Designing a minibinder for a Campylobacter ArsR/SmtB transcription factor

An asparagine in a short loop between two helices marks the middle of this binding site, with a leucine-rich surface on one side and a cluster of arginines on the other. It belongs to our target, an ArsR/SmtB family transcription factor from an unclassified Campylobacter.

Target sequence: MTELLKRISALNDETRIALTAFLIKNGPLCVCDMCRSFDMSQSRISRHLKILKEANLLKVKRVGTWAYYESNMDEELNKLIQSLDIPTPEFIQEEG

Starting binder, 90 residues: RREERRRERLERARRQYVEFAAETVDELERAGEDDAEQFRALLEKLLRLRERLRRALARELRDDDDDDERDDFFDDAFIDVEAAMRRRRR

Structure prediction before any mutation:
Amino acid sequence: MTELLKRISALNDETRIALTAFLIKNGPLCVCDMCRSFDMSQSRISRHLKILKEANLLKVKRVGTWAYYESNMDEELNKLIQSLDIPTPEFIQEEG
Amino acid sequence: RREERRRERLERARRQYVEFAAETVDELERAGEDDAEQFRALLEKLLRLRERLRRALARELRDDDDDDERDDFFDDAFIDVEAAMRRRRR
Repeated sequence: MTELLKRISALNDETRIALTAFLIKNGPLCVCDMCRSFDMSQSRISRHLKILKEANLLKVKRVGTWAYYESNMDEELNKLIQSLDIPTPEFIQEEG
Repeated sequence: RREERRRERLERARRQYVEFAAETVDELERAGEDDAEQFRALLEKLLRLRERLRRALARELRDDDDDDERDDFFDDAFIDVEAAMRRRRR
């Protein structure tokens, strides 16, 4: 699959667009942060993150046992994502 | 019989989605697009098509407690887009 096709496939989903925008604003974040803020199951969030990572739109950094995801998009793509005006949730920090 | 009609509607929608996506990506690649505005316009067209199909297939994709299966339908269909693009270029 070409890089263009991978990028289009990964971004042809409103939830994935919202996840990328969320990570641009609030990243790097772990899966739990995103599950909590989006009110979605871990399996669903992880699936979306895997698709985005395979398209090279996100990168992952491991700190100990934790995996943190962050945007891997250039400024032009960042602006494009934000121009779509897909709503993102408020970041809900973990208590404790 | 009802299951057969459901599968037929989903398969038709899958083909429609794949063909539209393949045509659209192929046109963007042929135009040599570095233009962010055209990429944005293409993505909006695909998102609109996906939503239209989701509504038309609401019964067939109805799965109130398992959003993973709903997400998979469109993503699995997109796997075939590269093959469809190759067929168009021959």

That asparagine is the target's Asn12, and three binder helices lie across the surface around it. Every structure and outcome here is a computer prediction, with nothing measured. Each round makes substitutions in the best binder so far, called the parent.

Round 1. Should we expect isoleucine in place of Ala36 to bind worse than the parent? Result: No, it is predicted to bind better, and we keep it. On helix 2, alanine only grazes the target's Leu80, whereas isoleucine rests against both that leucine and the target's Glu76. The larger side chain probably buries more hydrophobic surface.

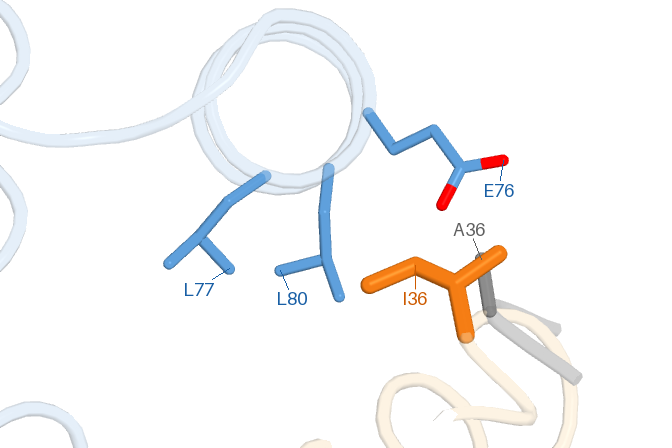
Isoleucine (orange) in place of the binder's Ala36 (gray), with target Glu76, Leu77 and Leu80 (blue). These views use one predicted model apiece and draw its polar contacts as dashes; the discussion ignores those that don't recur across predictions.

Round 2. What do leucine in place of Arg40 and tyrosine in place of Phe78 do to binding? Result: They weaken predicted binding severely, so the parent stays. Arg40 on helix 2 lies against target Leu80, and Phe78 on helix 3 covers target Leu5, Ile8 and Ser9. The variant cannot be placed reliably. Burying a hydroxyl may be costly, but either substitution could be responsible.

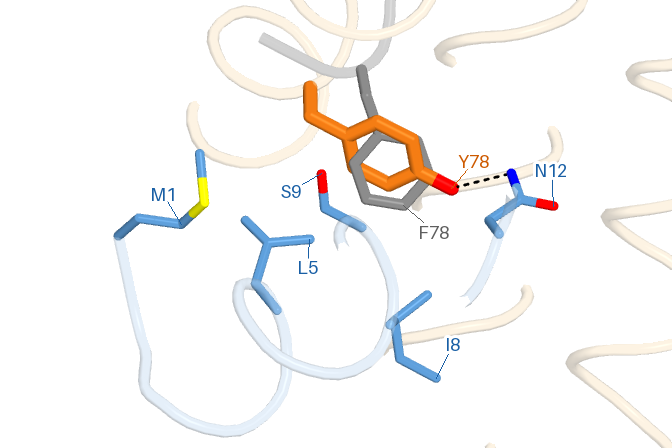
Tyrosine in place of Phe78, with target Leu5, Ile8, Ser9 and Asn12.

Round 3. Would tryptophan in place of Val81 be worth keeping? Result: No, predicted binding declines. Both side chains reach from helix 3 to target Leu5, while the binder's Ile36 loses target Glu76. The bulky ring gains no new partner and may nudge the binder out of position.

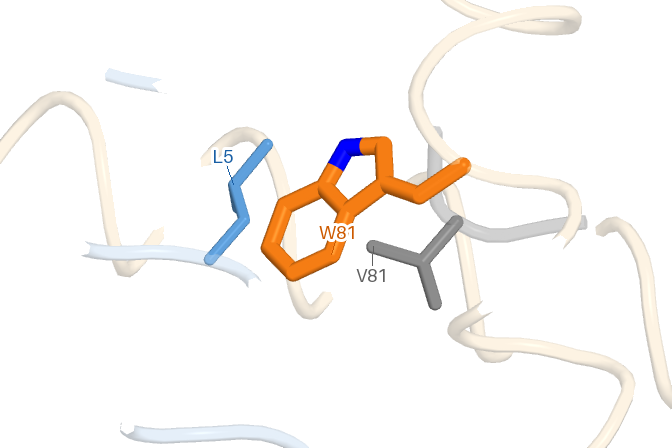
Tryptophan in place of Val81, with target Leu5.

Round 4. With histidine in place of Leu43 and phenylalanine in place of Leu47, how does the binder compare with its parent? Result: It is modelled to bind far more weakly and is dropped. These helix 2 leucines normally cover the stretch around target Asn12. No dependable arrangement emerges for the variant, so we can only suspect that one or both rings fit poorly.

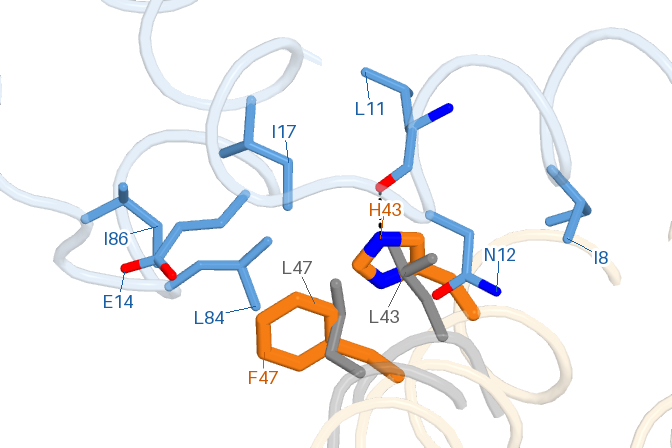
Histidine in place of Leu43 and phenylalanine in place of Leu47, with target Leu11, Asn12 and Ile17.

Round 5. Should isoleucine in place of Val25 bind worse than the parent? Result: No, it is expected to bind better and is carried forward. On helix 1, valine touches target Leu5 and Ile8, but isoleucine touches only the latter. Elsewhere some hydrophobic contacts lapse, while binder Glu29 gains a hydrogen bond to target Thr2 and binder Glu33 a salt bridge to target Arg7. The benefit may come from this resettling.

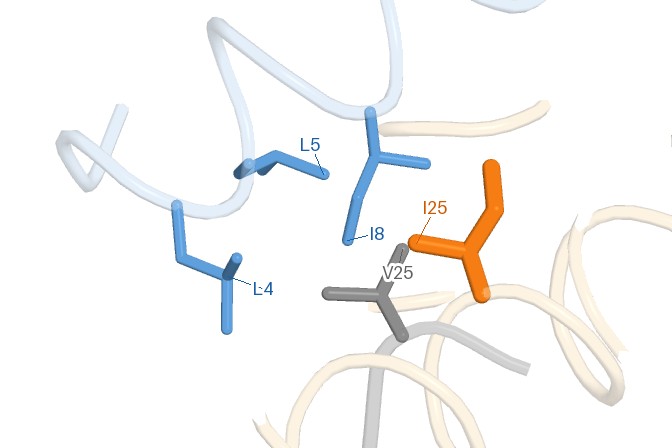
Isoleucine in place of Val25, with target Leu4, Leu5 and Ile8.

Round 6. What does glutamine in place of Leu47 do to binding? Result: It weakens computed binding, and we keep the leucine. Leucine sits against target Asn12 and Asp13, whereas glutamine merely brushes target Ile17 and Ile86. Even a polar loop offers surface for packing, and leucine seems to match it better.

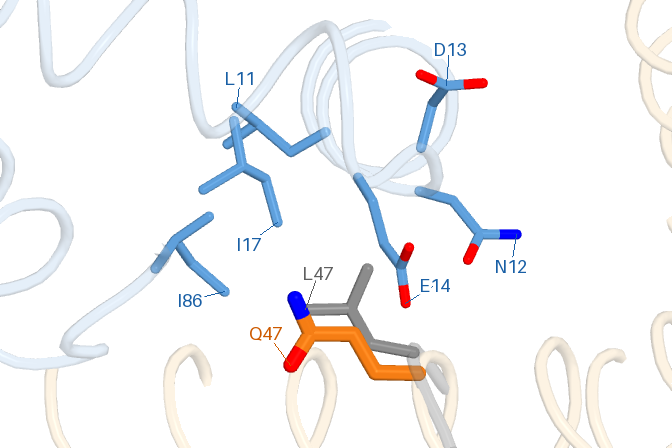
Glutamine in place of Leu47, with target Asn12, Asp13, Ile17 and Ile86.

Round 7. Would histidine in place of Glu44, arginine in place of Glu51, glutamate in place of Asp68 and leucine in place of Glu82 be worth adopting together? Result: Yes, predicted binding improves, and all four stay. On helix 2, His44 retains the contact with target Leu84. Position 51, previously unengaged, forms a salt bridge to target Glu14, as does binder Arg54. On helix 3, Glu68 trades a glancing touch of target Arg47 for a hydrogen bond to target Ser43, and position 82 moves from target Met1 to Leu5. Both charge pairing and hydrophobic contact may help, but we cannot apportion the credit.

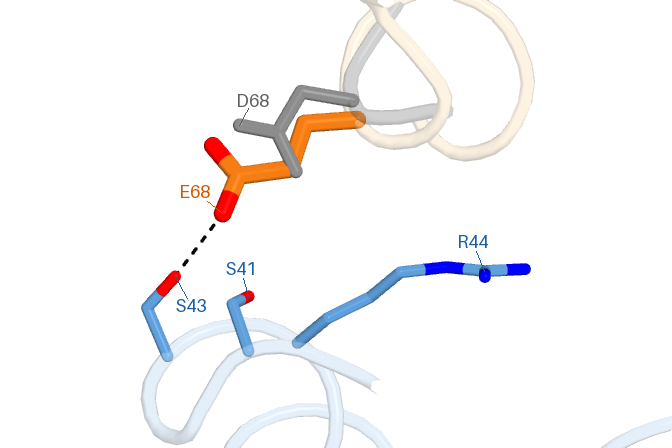
Glutamate in place of Asp68, with target Ser41, Ser43 and Arg44.

Round 8. How does a binder with glycine in place of Arg1 and arginine in place of Asp72 compare with the parent? Result: It is predicted to bind more tightly and becomes the parent. Position 1 has no lasting target contact either way, and position 72 on helix 3 gives up its salt bridge to target Arg47. The contacts do not explain this gain.

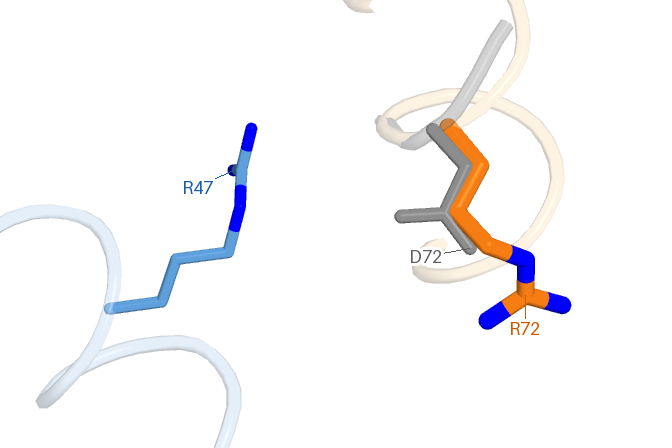
Arginine in place of Asp72, with target Arg47.

Round 9. Should asparagine in place of both Arg50 and Asp75 bind worse than the parent? Result: No, the prediction is about the same, and the parent stays. On helix 2, Asn50 preserves the hydrogen bond to the backbone of target Asn12 but loses the salt bridge to target Asp13. On helix 3, Asn75 loses the bridge to target Arg47. Binder Arg54 now pairs with target Asp13, perhaps compensating.

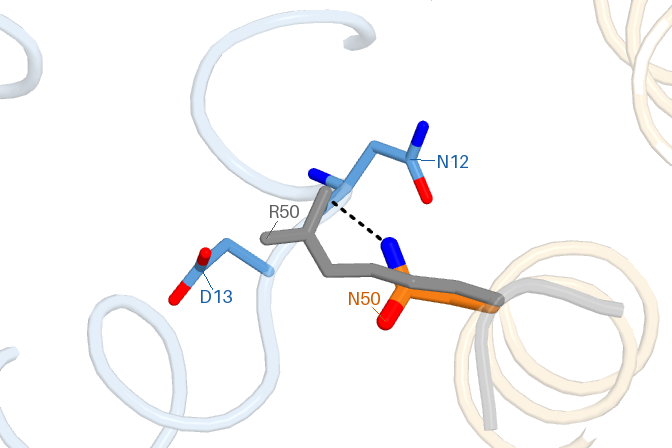
Asparagine in place of Arg50, with target Asn12 and Asp13.

Round 10. What do methionine in place of Arg40 and isoleucine in place of Leu47 do to binding? Result: They sharply weaken modelled binding and are discarded. Methionine still touches target Leu80 but lacks arginine's hydrogen bonds to target Ser83. Isoleucine, branching nearer the backbone, meets target Ile17 instead of Asn12 and Asp13. Either loss could matter.

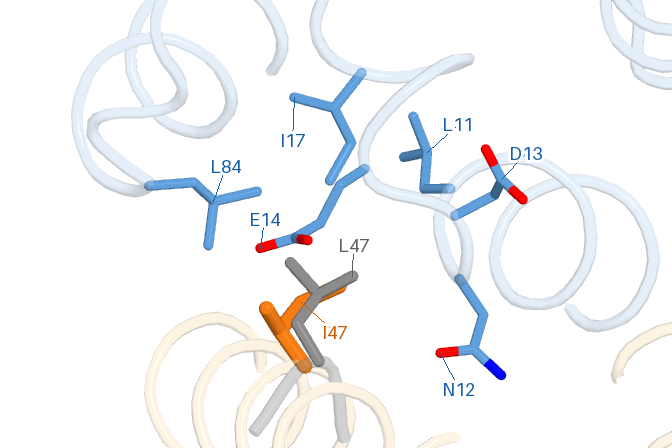
Isoleucine in place of Leu47, with target Asn12, Asp13 and Ile17.

Round 11. Would alanine in place of Val81 be worth keeping? Result: Yes, computed binding improves, so it joins the parent. Neither residue holds a steady target contact at this stage, but along the same helix Asp71 settles against target His48, and binder Asp75 gains a salt bridge to target Arg16. Taken with the tryptophan result, this suggests that a small side chain lets helix 3 seat better.

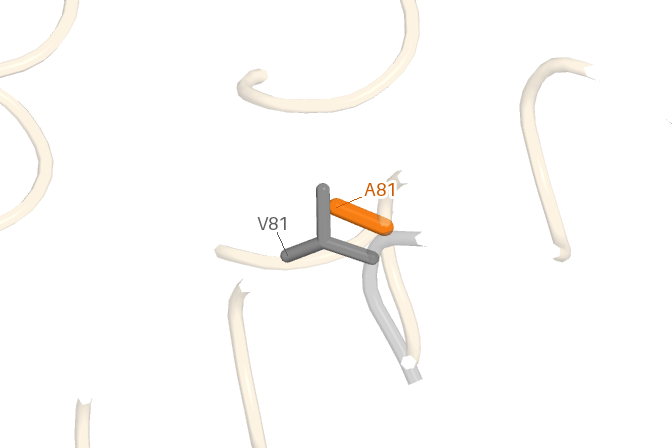
Alanine in place of Val81, with no target residue near enough to draw.

Round 12. How does the binder fare with aspartate in place of Glu33, phenylalanine in place of Leu43, alanine in place of Leu47 and lysine in place of Asp71? Result: It is predicted to bind far more weakly than the parent, which stays. In the parent, loop residue Glu33 pairs with target Arg7, the leucines cover target Leu11 through Asp13 plus Ile17, and binder Asp71 engages target Arg44 and His48. The variant yields no trustworthy complex. Disturbed packing and a positive charge facing arginine are both plausible causes.

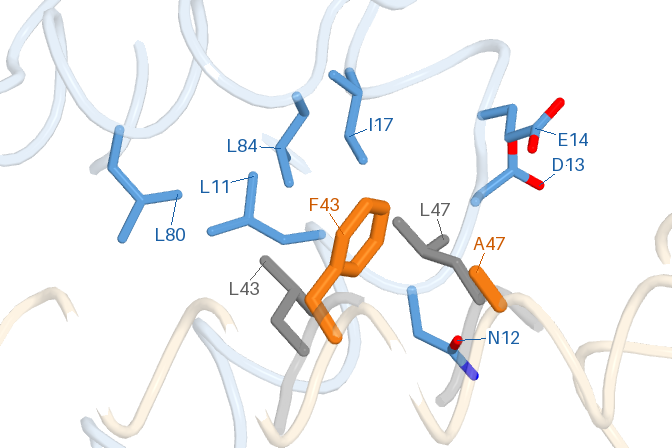
Phenylalanine in place of Leu43 and alanine in place of Leu47, laid onto the parent's pose, with target Leu11, Asn12, Asp13 and Ile17.

Round 13. Should glutamate in place of Asp71 bind worse than the parent? Result: Yes, it is expected to bind worse, and aspartate stays. Glutamate keeps the salt bridge to target Arg44 and the hydrogen bond to target His48, even adding one to target Thr15. However, binder Glu33, Glu68 and Phe78 each lose a contact, suggesting that the extra length displaces other parts of the interface.

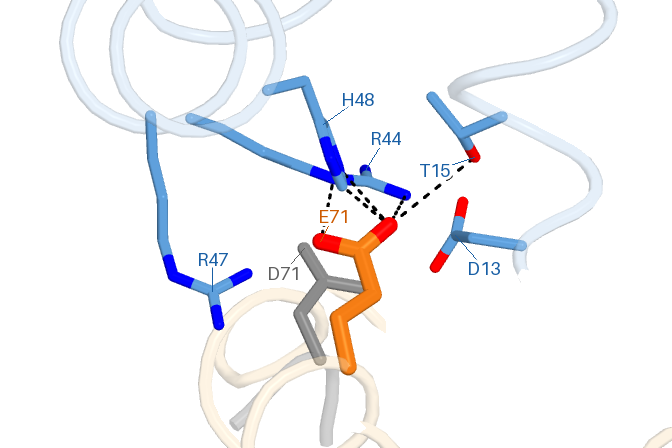
Glutamate in place of Asp71, with target Thr15, Arg44 and His48.

Round 14. What do methionine in place of Leu43 and alanine in place of Glu68 do to binding? Result: Nothing notable; predicted binding holds steady, and the parent is retained. Flexible methionine keeps leucine's contact with target Leu11 and also reaches target Leu84, while alanine surrenders hydrogen bonds to target Ser43 and Arg44. Both may be harmless, or their effects may cancel.

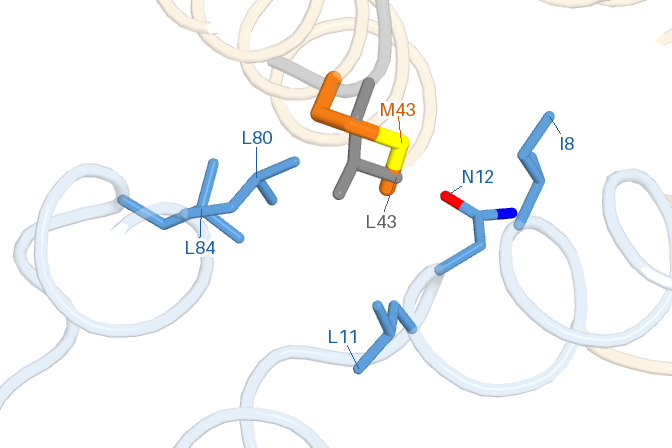
Methionine in place of Leu43, with target Leu11, Asn12 and Leu84.

Round 15. Would leucine in place of Ile25 be worth adopting? Result: Not especially; modelled binding barely changes, so isoleucine remains. Isoleucine skims target Leu5, and leucine skims target Leu5 and Ile8. Such loose contact probably leaves room for either shape.

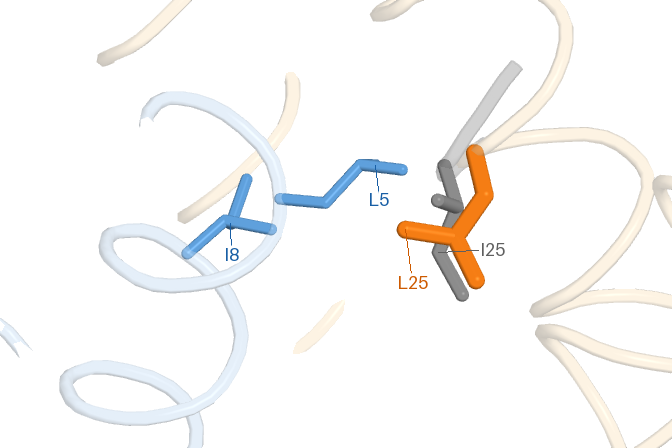
Leucine in place of Ile25, with target Leu5 and Ile8.

Round 16. How does isoleucine in place of Leu46 compare with the parent? Result: It is computed to bind more weakly and is set aside. On helix 2, leucine lightly touches target Ile8 and Asn12, while isoleucine lies more firmly against that asparagine. The contacts leave the decline unexplained, though isoleucine is generally less at home in a helix.

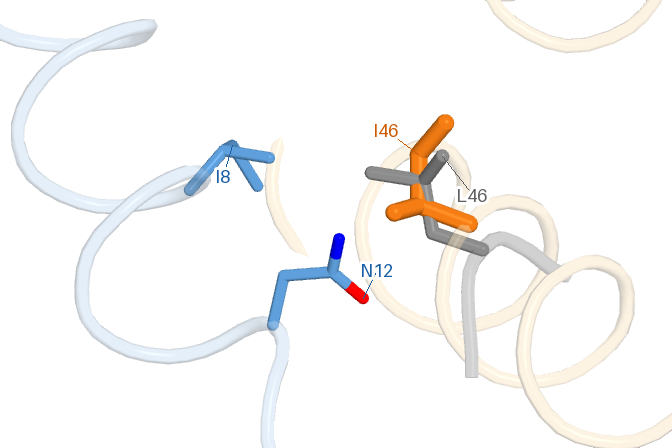
Isoleucine in place of Leu46, with target Ile8 and Asn12.

Round 17. Should leucine in place of Phe78 bind worse than the parent? Result: Yes, it is predicted to bind far worse, and phenylalanine stays. The ring spans target Ile8, Ser9 and Asn12, whereas leucine reaches only the last two. Binder Glu33 also loses its salt bridge to target Arg7. This patch seems to need the breadth of the ring as well as its hydrophobicity.

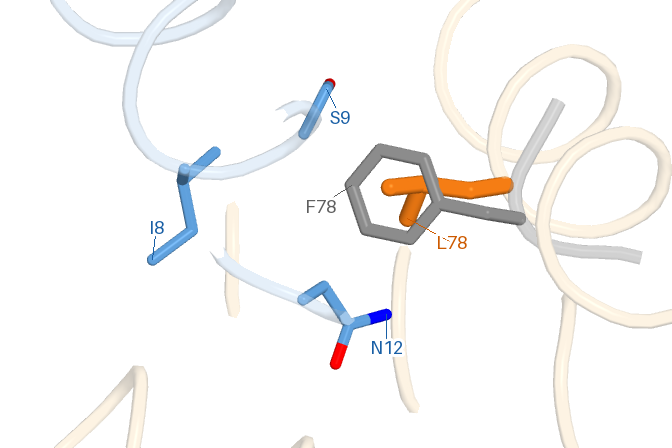
Leucine in place of Phe78, with target Ile8, Ser9 and Asn12.

The best design overall comes from round 11 and is predicted to bind far better than the start, with a confidently modelled interface. It carries the new residues Gly1, Ile25, Ile36, His44, Arg51, Glu68, Arg72, Ala81 and Leu82.

Final sequence: GREERRRERLERARRQYVEFAAETIDELERAGEDDIEQFRALLHKLLRLRRRLRRALARELRDDDDDEERDRFFDDAFIDALAAMRRRRR

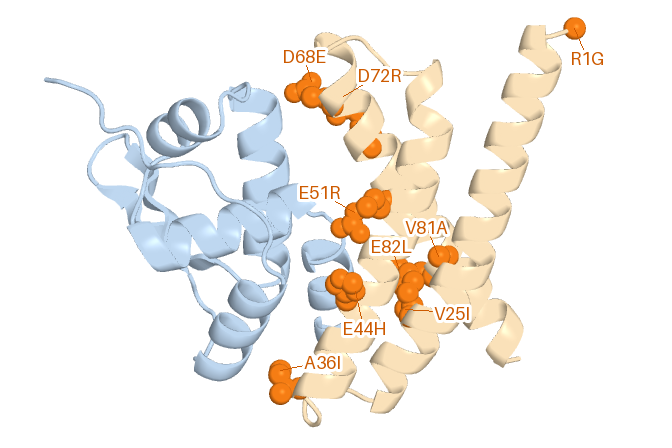
The final complex, with the target pale blue, the binder pale orange and side chains that differ from the start as orange spheres.

So what does this target want from a binder? Around its Asn12, the predictions favor hydrophobic side chains of particular shapes: phenylalanine at binder position 78 and leucines at 46 and 47. Facing its Arg44 and His48, they favor a short acid, the binder's Asp71. They also prefer isoleucine at binder position 36, isoleucine or leucine at 25, and a small alanine at 81.

The evidence is less direct for binder Arg40 against target Ser83, binder Arg51 against target Glu14, and leucine or methionine at binder position 43, because these positions change only alongside others. In the binder, the predictions argue against bulk at 81, a polar amide at 47, a longer acid at 71 and the loss of the ring at 78, and more tentatively against rings at 43. Near the middle of this site, even a conservative substitution can cost predicted binding.